Nanobody mutations against the mRNA interferase YoeB

The target is the putative bacterial mRNA interferase YoeB: MKTKQRESVFQPEFREDLRYWVETDRKIALRVLDLVEAIMREPFSGIGKPEPLKYLASGTWSRRLTQEHRIVYLVRDDRIDFLQARYHY

The starting nanobody, numbered sequentially: QVQLQESGGGLVQPGGSLRLSCAASGFAFSRAFMNWVRQAPGEGREWVSSIGPKRAQSYYADSVKGRFTIARDNVKNTLYLLMDSLKSDDTAVYYCARLDLRAGSEGDPSLSWGQGTQVTVSS

A model of the two together, with the target as the first chain:
């Protein structure tokens, strides 16, 4: 019996945020990747205090990356879009 | 002091078109995940469309897909919603909303809202 499998899609801002973390704080960059793997395995539960975001597209969630920063992602039937991984003041 | 000010609403006949604008200030607009949300009389708020930062992907509710286009102008700090083929079901107050990833320790991510602009589709 086939479990639902999704592709991971890194949107441009997420790729820029990941690059930012690689350049400035390697530990946080590794945590981004850990969260991506956790999200792909179990998009609605797990590490980083997953929270659905009200009033956005159904399936839009966040997880804590640090006290100040979050990963935002959108869960669809065939893919998960990773949207952001850094707060932009 | 985040500010969002919607404009461009009005009364239009079914099949008509409108262009909504949202002037934004007080935050890095080009880096923000921006949204349109609407509220019909006596109903809750309903997500309409989103656009990611910079030249990111656009997303649409099924009810508006193919009729509405979200766009952003990062030089003018303005969000747009181009609405075509309007139906009576599109009658609502339309809100511009910014996803605020740092809002409150208990509240966590939330939306910052504009004042709204009324769209009325009536024959």
């Amino acid at each position: 019996m086939k479990t639902k499998q999704r592709e991971s899609v890194f949107q441009p801002e997420f790729r820029e945020d990941l690059r930012y973390w690689v350049e400035t704080d390697r530990k946080i960059a590794l945590r981004v990747l850990d969260l991506v793997e956790a999200i792909m395995r179990e998009p609605f539960s797990g590490i980083g205090k997953p929270e659905p975001l009200k009033y956005l597209a159904s399936g839009t969630w966040s997880r804590r990356l640090t006290q100040e920063h979050r990963i935002v992602y959108l869960v669809r039937d065939d893919r998960i879009d990773f949207l952001q991984a850094r707060y932009h003041y | 002091q985040v500010q969002l000010q919607e404009s461009g609403g009005g009364l239009v006949q079914p099949g008509g078109s409108l262009r909504l604008s949202c002037a934004a200030s007080g935050f890095a607009f080009s880096r923000a995940f921006m949204n349109w949300v609407r509220q019909a009389p006596g109903e809750g708020r309903e997500w309409v469309s989103s656009i990611g930062p910079k030249r990111a992907q656009s997303y649409y509710a099924d009810s508006v897909k193919g009729r509405f286009t979200i766009a952003r102008d990062n030089v003018k700090n303005t969000l747009y919603l181009l609405m075509d083929s309007l139906k009576s079901d599109d009658t609502a107050v339309y809100y511009c909303a910014r996803l605020d990833l740092r809002a409150g320790s208990e509240g966590d991510p939330s939306l910052s809202w504009g004042q709204g602009t009324q769209v009325t589709v009536s024959s």

Every structure and binding outcome here is a computed prediction, not a measurement.

Step 1. The nanobody changes G to L at position 52 in CDR2 and D to E at position 108 in CDR3. G52 has no stable contact, while D108 forms a salt bridge with target R64. Predicted affinity increases, and both mutations are kept. L52 rests against target Q11 and L83, and this new packing may outweigh the loss of the bridge.

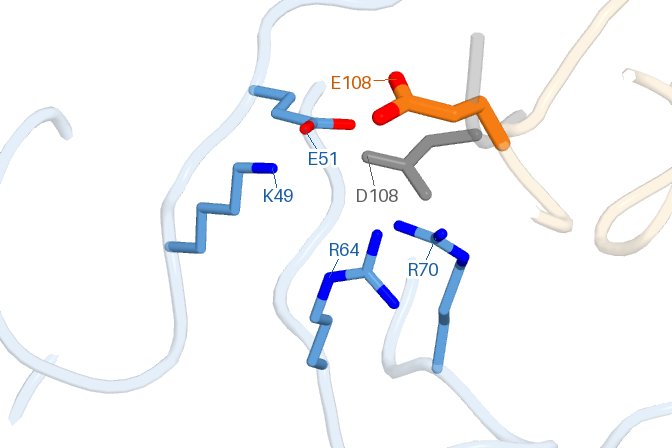
D to E at position 108, with the old side chain gray, the new one orange, and target K49, E51, R64 and R70 blue. Only one of the repeated predictions is pictured each time, with dashes for its possible hydrogen bonds; a bond that most other predictions lack is treated as absent in the text.

Step 2. CDR3 changes E to Q at position 106, which grazes target R64, and L to D at position 111, which covers target Y55 and L56. The pair is computed to be strongly unfavorable. The binder shifts, Q106 makes a backbone hydrogen bond with target K54, and D111 loses contact. A charge probably suits that hydrophobic patch poorly.

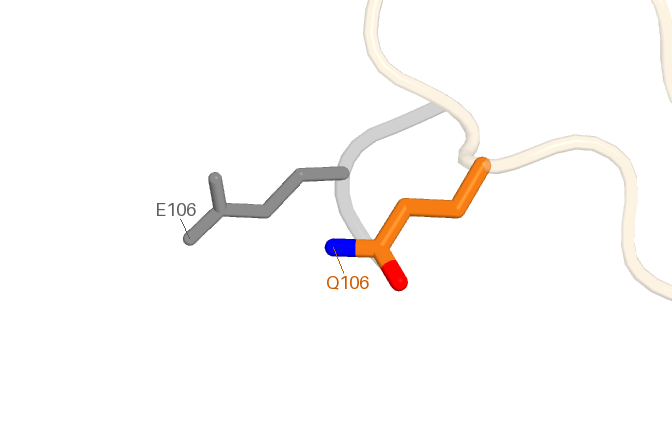
E to Q at position 106, with the old binder overlaid on the new pose.

Step 3. Y to K at position 59 in CDR2 accompanies L to H at position 111. Y59 touches target L74 and hydrogen-bonds to D81; L111 covers target Y55 and L56. Predicted affinity decreases sharply. K59 lies by target A57 and R76, risking repulsion from the arginine, while H111 trades target L56 for K54. Either could be responsible.

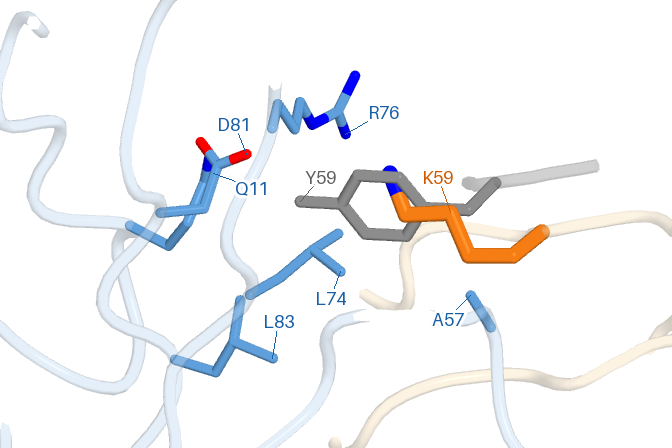
Y to K at position 59, near target A57, L74, R76 and D81.

Step 4. Next come Y to N at position 59, beside target L74 and D81, and L to Q at position 99 in CDR3, against target L53 and L56. The result is a large decrease in predicted affinity. N59 reaches only target A57 and Q99 only L56, suggesting that these amides cannot replace the lost packing.

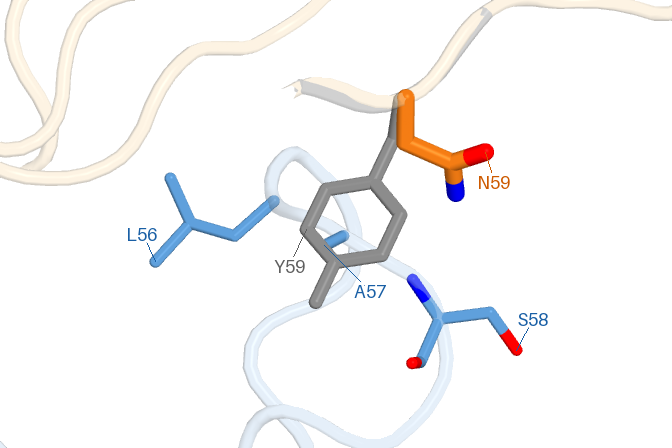
Y to N at position 59, near target L56, A57 and S58, with the old binder overlaid on the new pose.

Step 5. In CDR1, N to W at position 35 enlarges a residue touching target L56. Predicted affinity decreases. W35 reaches target L53, L56, S58 and T60, but the binder's framework W47 loses target L56 and A57. The bulky ring seems to displace a useful neighbor.

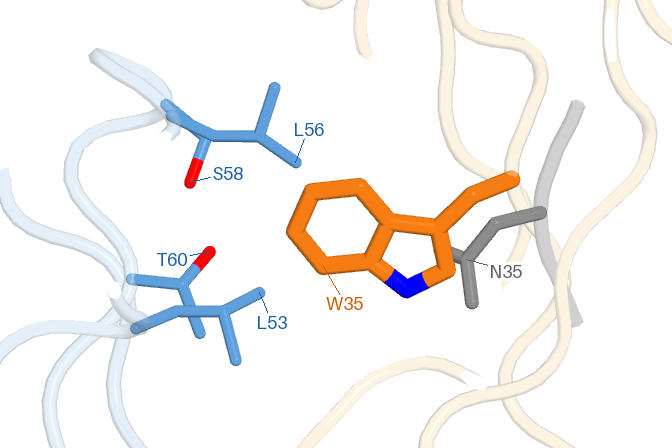
N to W at position 35, with target L53, L56, S58 and T60.

Step 6. K to L at position 54 in CDR2 joins P to G at position 109 in CDR3. The lysine forms a salt bridge with target E16; the proline meets target L53 and R70. This is computed to be favorable and becomes the best design so far. L54 lies along target P12, E13 and E16, while G109 has no steady partner. Broader packing on the helix may be worth more than the bridge.

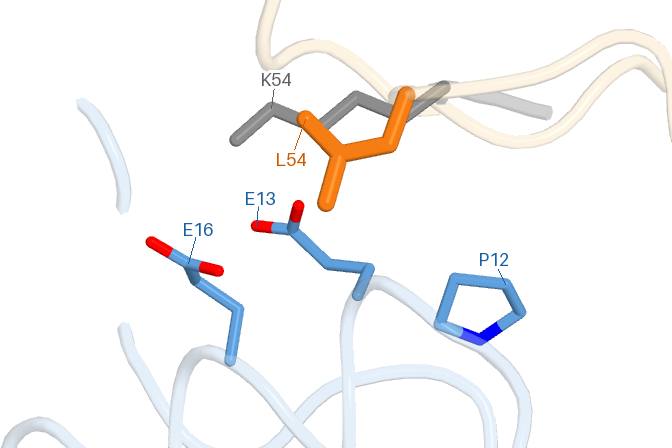
K to L at position 54, with target P12, E13 and E16.

Step 7. The mutations are N to L at position 35, which contacts target L56, and S to F at position 50 in CDR2, which only brushes it. Predicted affinity decreases greatly. Both new residues meet target L56, and F50 adds L83, but the binder moves and its framework R45 leaves target Y55. Crowding is a plausible cause.

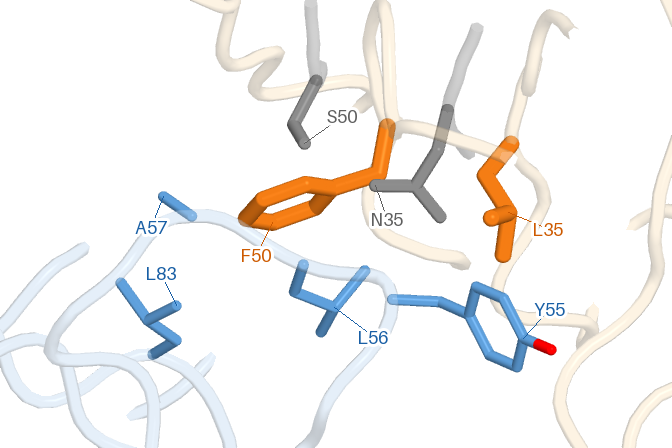
S to F at position 50 and N to L at position 35, with target Y55, L56, A57 and L83.

Step 8. Two arginines change: R to S at position 55 in CDR2, against target P12, and R to L at position 98 in CDR3, hydrogen-bonded to target H88's backbone. Predicted affinity is about the same, so neither is kept. S55 adds hydrogen bonds to target E13 and L98 meets target Y89, perhaps balancing lost bonds to the target's tail.

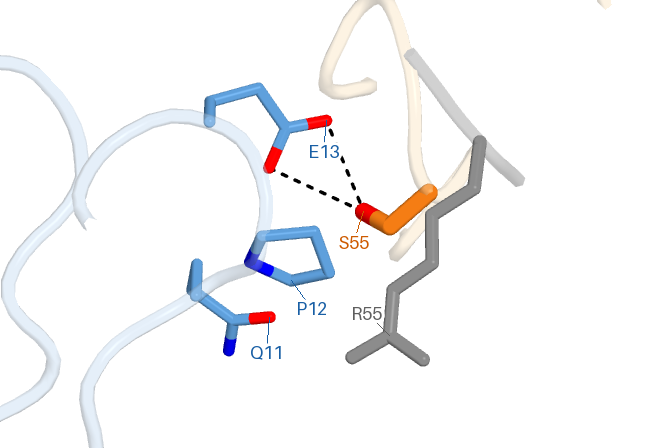
R to S at position 55, with target Q11, P12 and E13.

Step 9. L to Q at position 52, against target Q11 and L83, comes with G to Y at position 107 in CDR3, which skims target K54. The combination is computed to be unfavorable. Q52 retains both partners and Y107 makes little contact. The contacts explain little, though binder Y59 loses its bond to target D81.

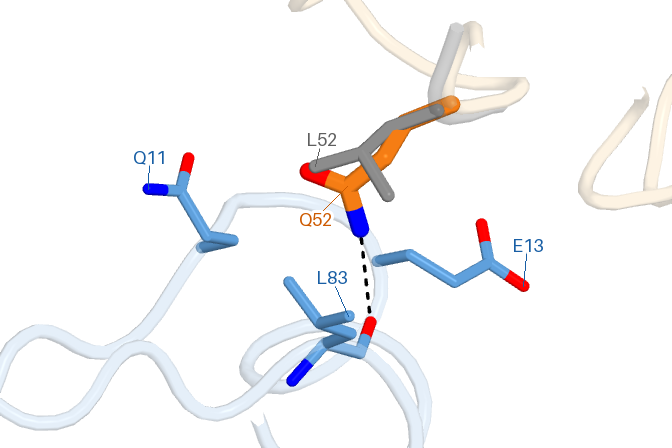
L to Q at position 52, with target Q11, E13 and L83.

Step 10. F to I at position 33 replaces a CDR1 ring resting on target L83. Predicted affinity increases, and the mutation carries forward. I33 meets target Q84 instead, and binder D100 settles against target Y87. The smaller, branched side chain may let the surfaces fit more closely.

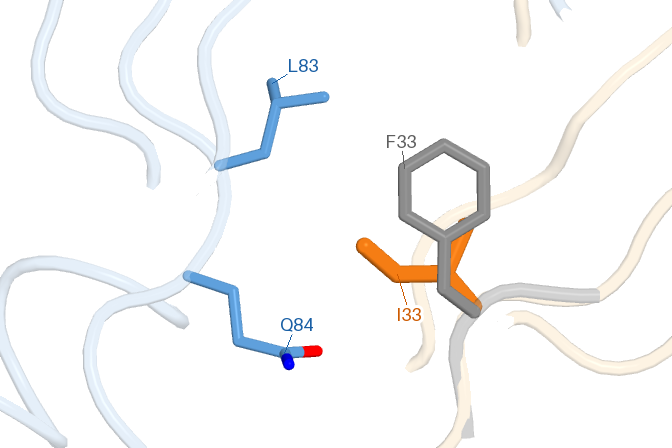
F to I at position 33, with target L83 and Q84.

Step 11. CDR2 takes L to H at position 52, now against target Q11 and E13, and Q to T at position 57, which grazes Q11. Predicted affinity decreases steeply. H52 hydrogen-bonds to target E13 and T57 remains marginal, while binder R31 loses target E13 and I33 loses target Q84. Histidine may disturb the neighboring loop.

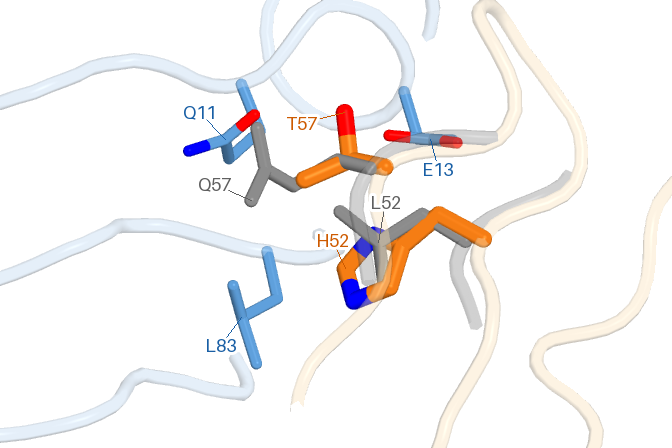
L to H at position 52 and Q to T at position 57, with target Q11, E13 and L83.

Step 12. L to G at position 54 removes a side chain lying on target P12 and E13. The change is computed to be unfavorable. G54 holds no lasting contact, and binder R31 swaps a salt bridge with target D17 for one with E13. Leucine probably helps seat the binder on this helix.

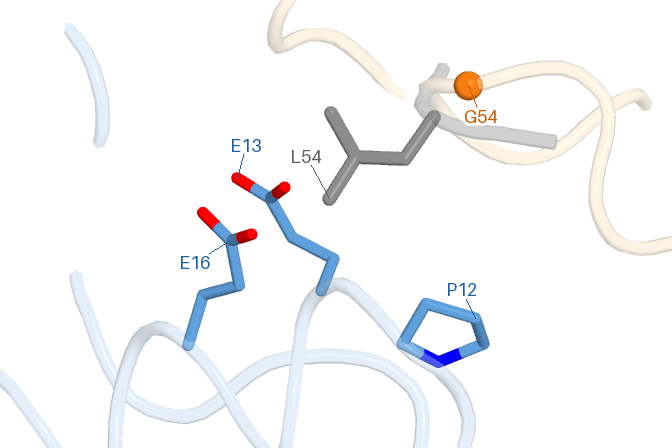
L to G at position 54, with target P12, E13 and E16.

Step 13. E to T at position 106, now salt-bridged to target R64, is paired with G to D at position 107, which brushes target E51 and K54. Predicted affinity hardly moves, and both are set aside. T106 loses the bridge, while D107's backbone hydrogen-bonds to target Y55, possibly an even trade.

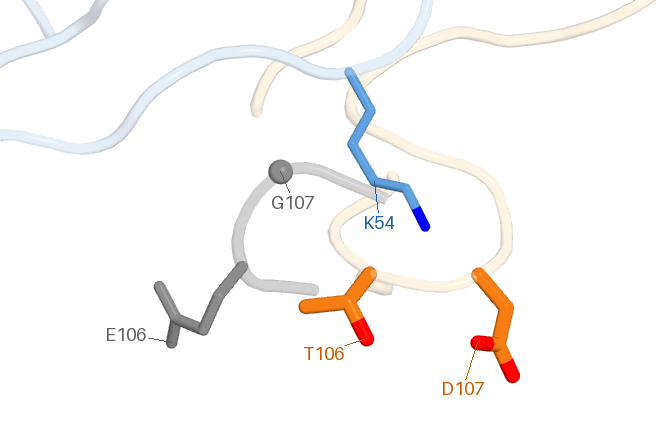
G to D at position 107 and E to T at position 106, near target K54, with the old binder overlaid on the new pose.

Step 14. CDR3 receives R to W at position 98, hydrogen-bonded to target Y87 and H88, and S to F at position 110, against target L53. The pair is computed to be roughly neutral and is not retained. W98 leans on target Y87, and F110 on target E51, L53 and R70. The extra packing may only offset the lost hydrogen bonds.

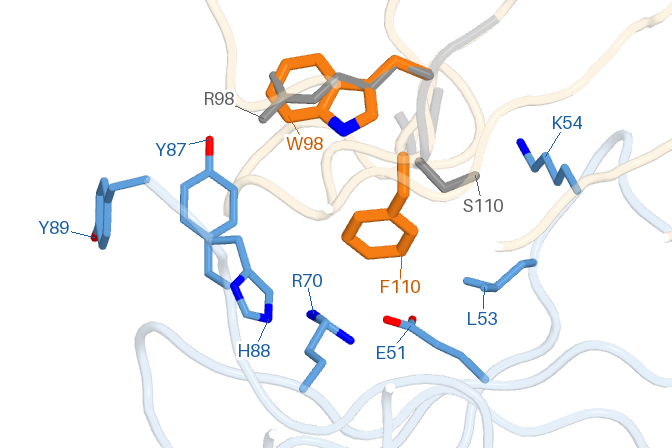
S to F at position 110 and R to W at position 98, with target E51, L53, R70 and Y87.

Step 15. P to L at position 53 in CDR2 goes with S to G at position 110. The proline contacts target E13, the serine target L53. Predicted affinity decreases. The new leucine scarcely reaches target E13, G110 has no stable partner, and binder R31 loses contacts with the helix. Altered loop shape may contribute, since both mutations free the backbone.

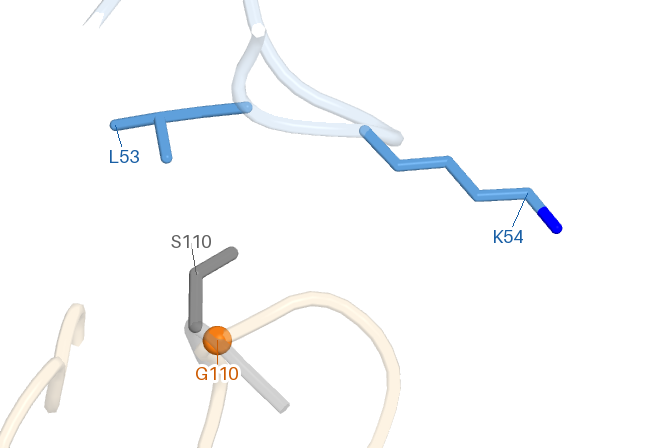
S to G at position 110, with target L53 and K54.

Step 16. L to F at position 101 enlarges a CDR3 residue that touches target L53 and R70 and hydrogen-bonds to R70 through its backbone. This is computed to be unfavorable. F101 adds target S62 and V72 but loses that bond, suggesting the ring nudges the backbone out of place.

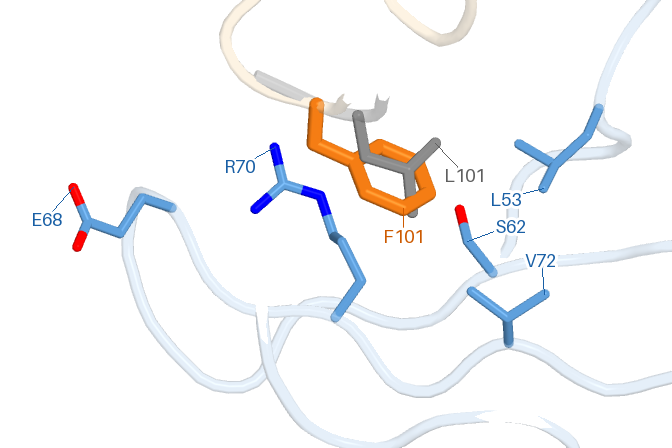
L to F at position 101, with target L53, S62, R70 and V72.

Step 17. E to Y at position 106, bridged to target R64, accompanies L to I at position 111, against target L56. Predicted affinity decreases markedly. Y106 makes only glancing contact, and I111 switches to target Y55. Losing the bridge is tolerated in step 13, so the likelier causes are leaving L56 or adding tyrosine's bulk.

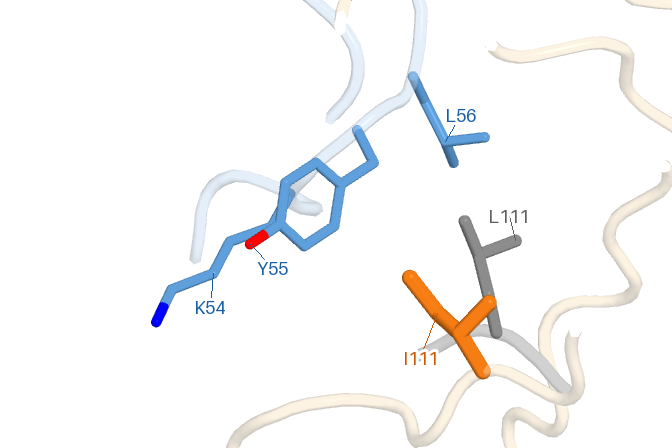
L to I at position 111, with target K54, Y55 and L56.

Step 18. S to E at position 105 alters a CDR3 residue that just reaches target E51. Predicted affinity is essentially unchanged, and the best design so far stands. E105 has no steady contact and probably faces solvent.

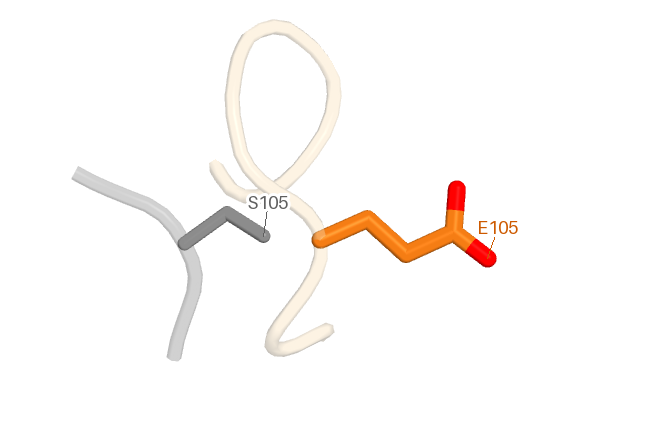
S to E at position 105, with the old binder overlaid on the new pose.

Step 19. R to S at position 31 in CDR1 joins Y to T at position 59. R31 forms salt bridges with target E16 and D17 and hydrogen bonds with E13 and H88; Y59 engages target Q11, L74 and D81. The pair is computed to be highly unfavorable. S31 touches target H88 and gains a backbone bond to Q84, while T59 merely grazes target R76. Both side chains seem too short to sustain the earlier polar contacts.

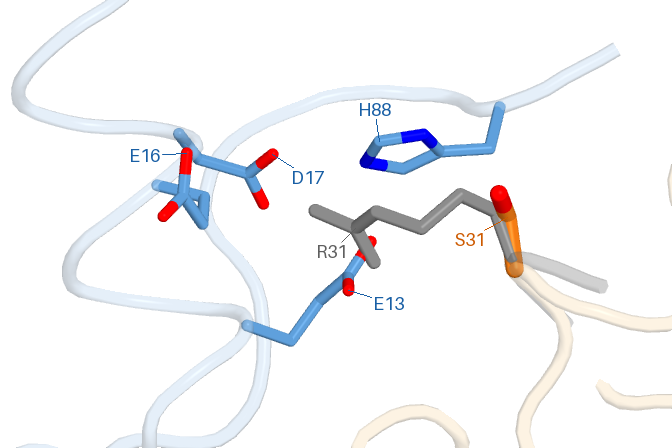
R to S at position 31, with target E13, E16, D17 and H88.

The best design overall combines steps 1, 6 and 10, with a confidently modelled interface and much higher predicted affinity than the start: QVQLQESGGGLVQPGGSLRLSCAASGFAFSRAIMNWVRQAPGEGREWVSSILPLRAQSYYADSVKGRFTIARDNVKNTLYLLMDSLKSDDTAVYYCARLDLRAGSEGEGSLSWGQGTQVTVSS

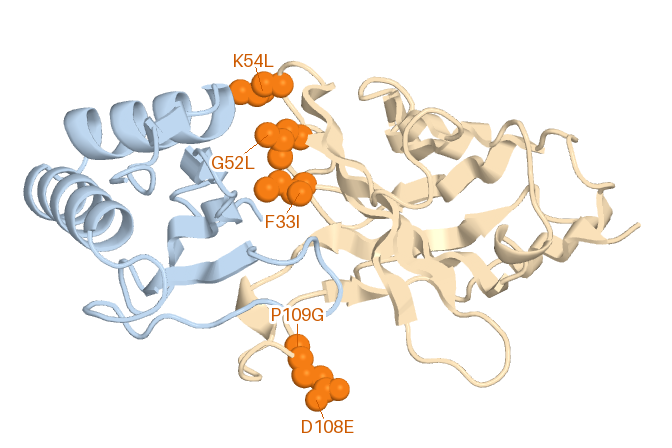
The final complex, with the target pale blue, the binder pale orange and mutated side chains as orange spheres.

Against YoeB, the predictions favor moderately sized hydrophobic side chains: I33 by target Q84, L52 and L54 along target Q11 to E13, L101 by target L53 and R70, and L111 on target L56. They also favor R31 facing the target's acidic helix and Y59 reaching target Q11 and D81. Single mutations support the choices at binder positions 33, 54 and 101; the others rest on paired changes.

The predictions disfavor extra bulk at binder positions 35 and 101, and perhaps 50, as well as glycine at 54. Polar replacements at 52 and all tested replacements at 59 and 111 also accompany lower predicted affinity. Added contacts tend not to help when they displace existing packing or hydrogen bonds.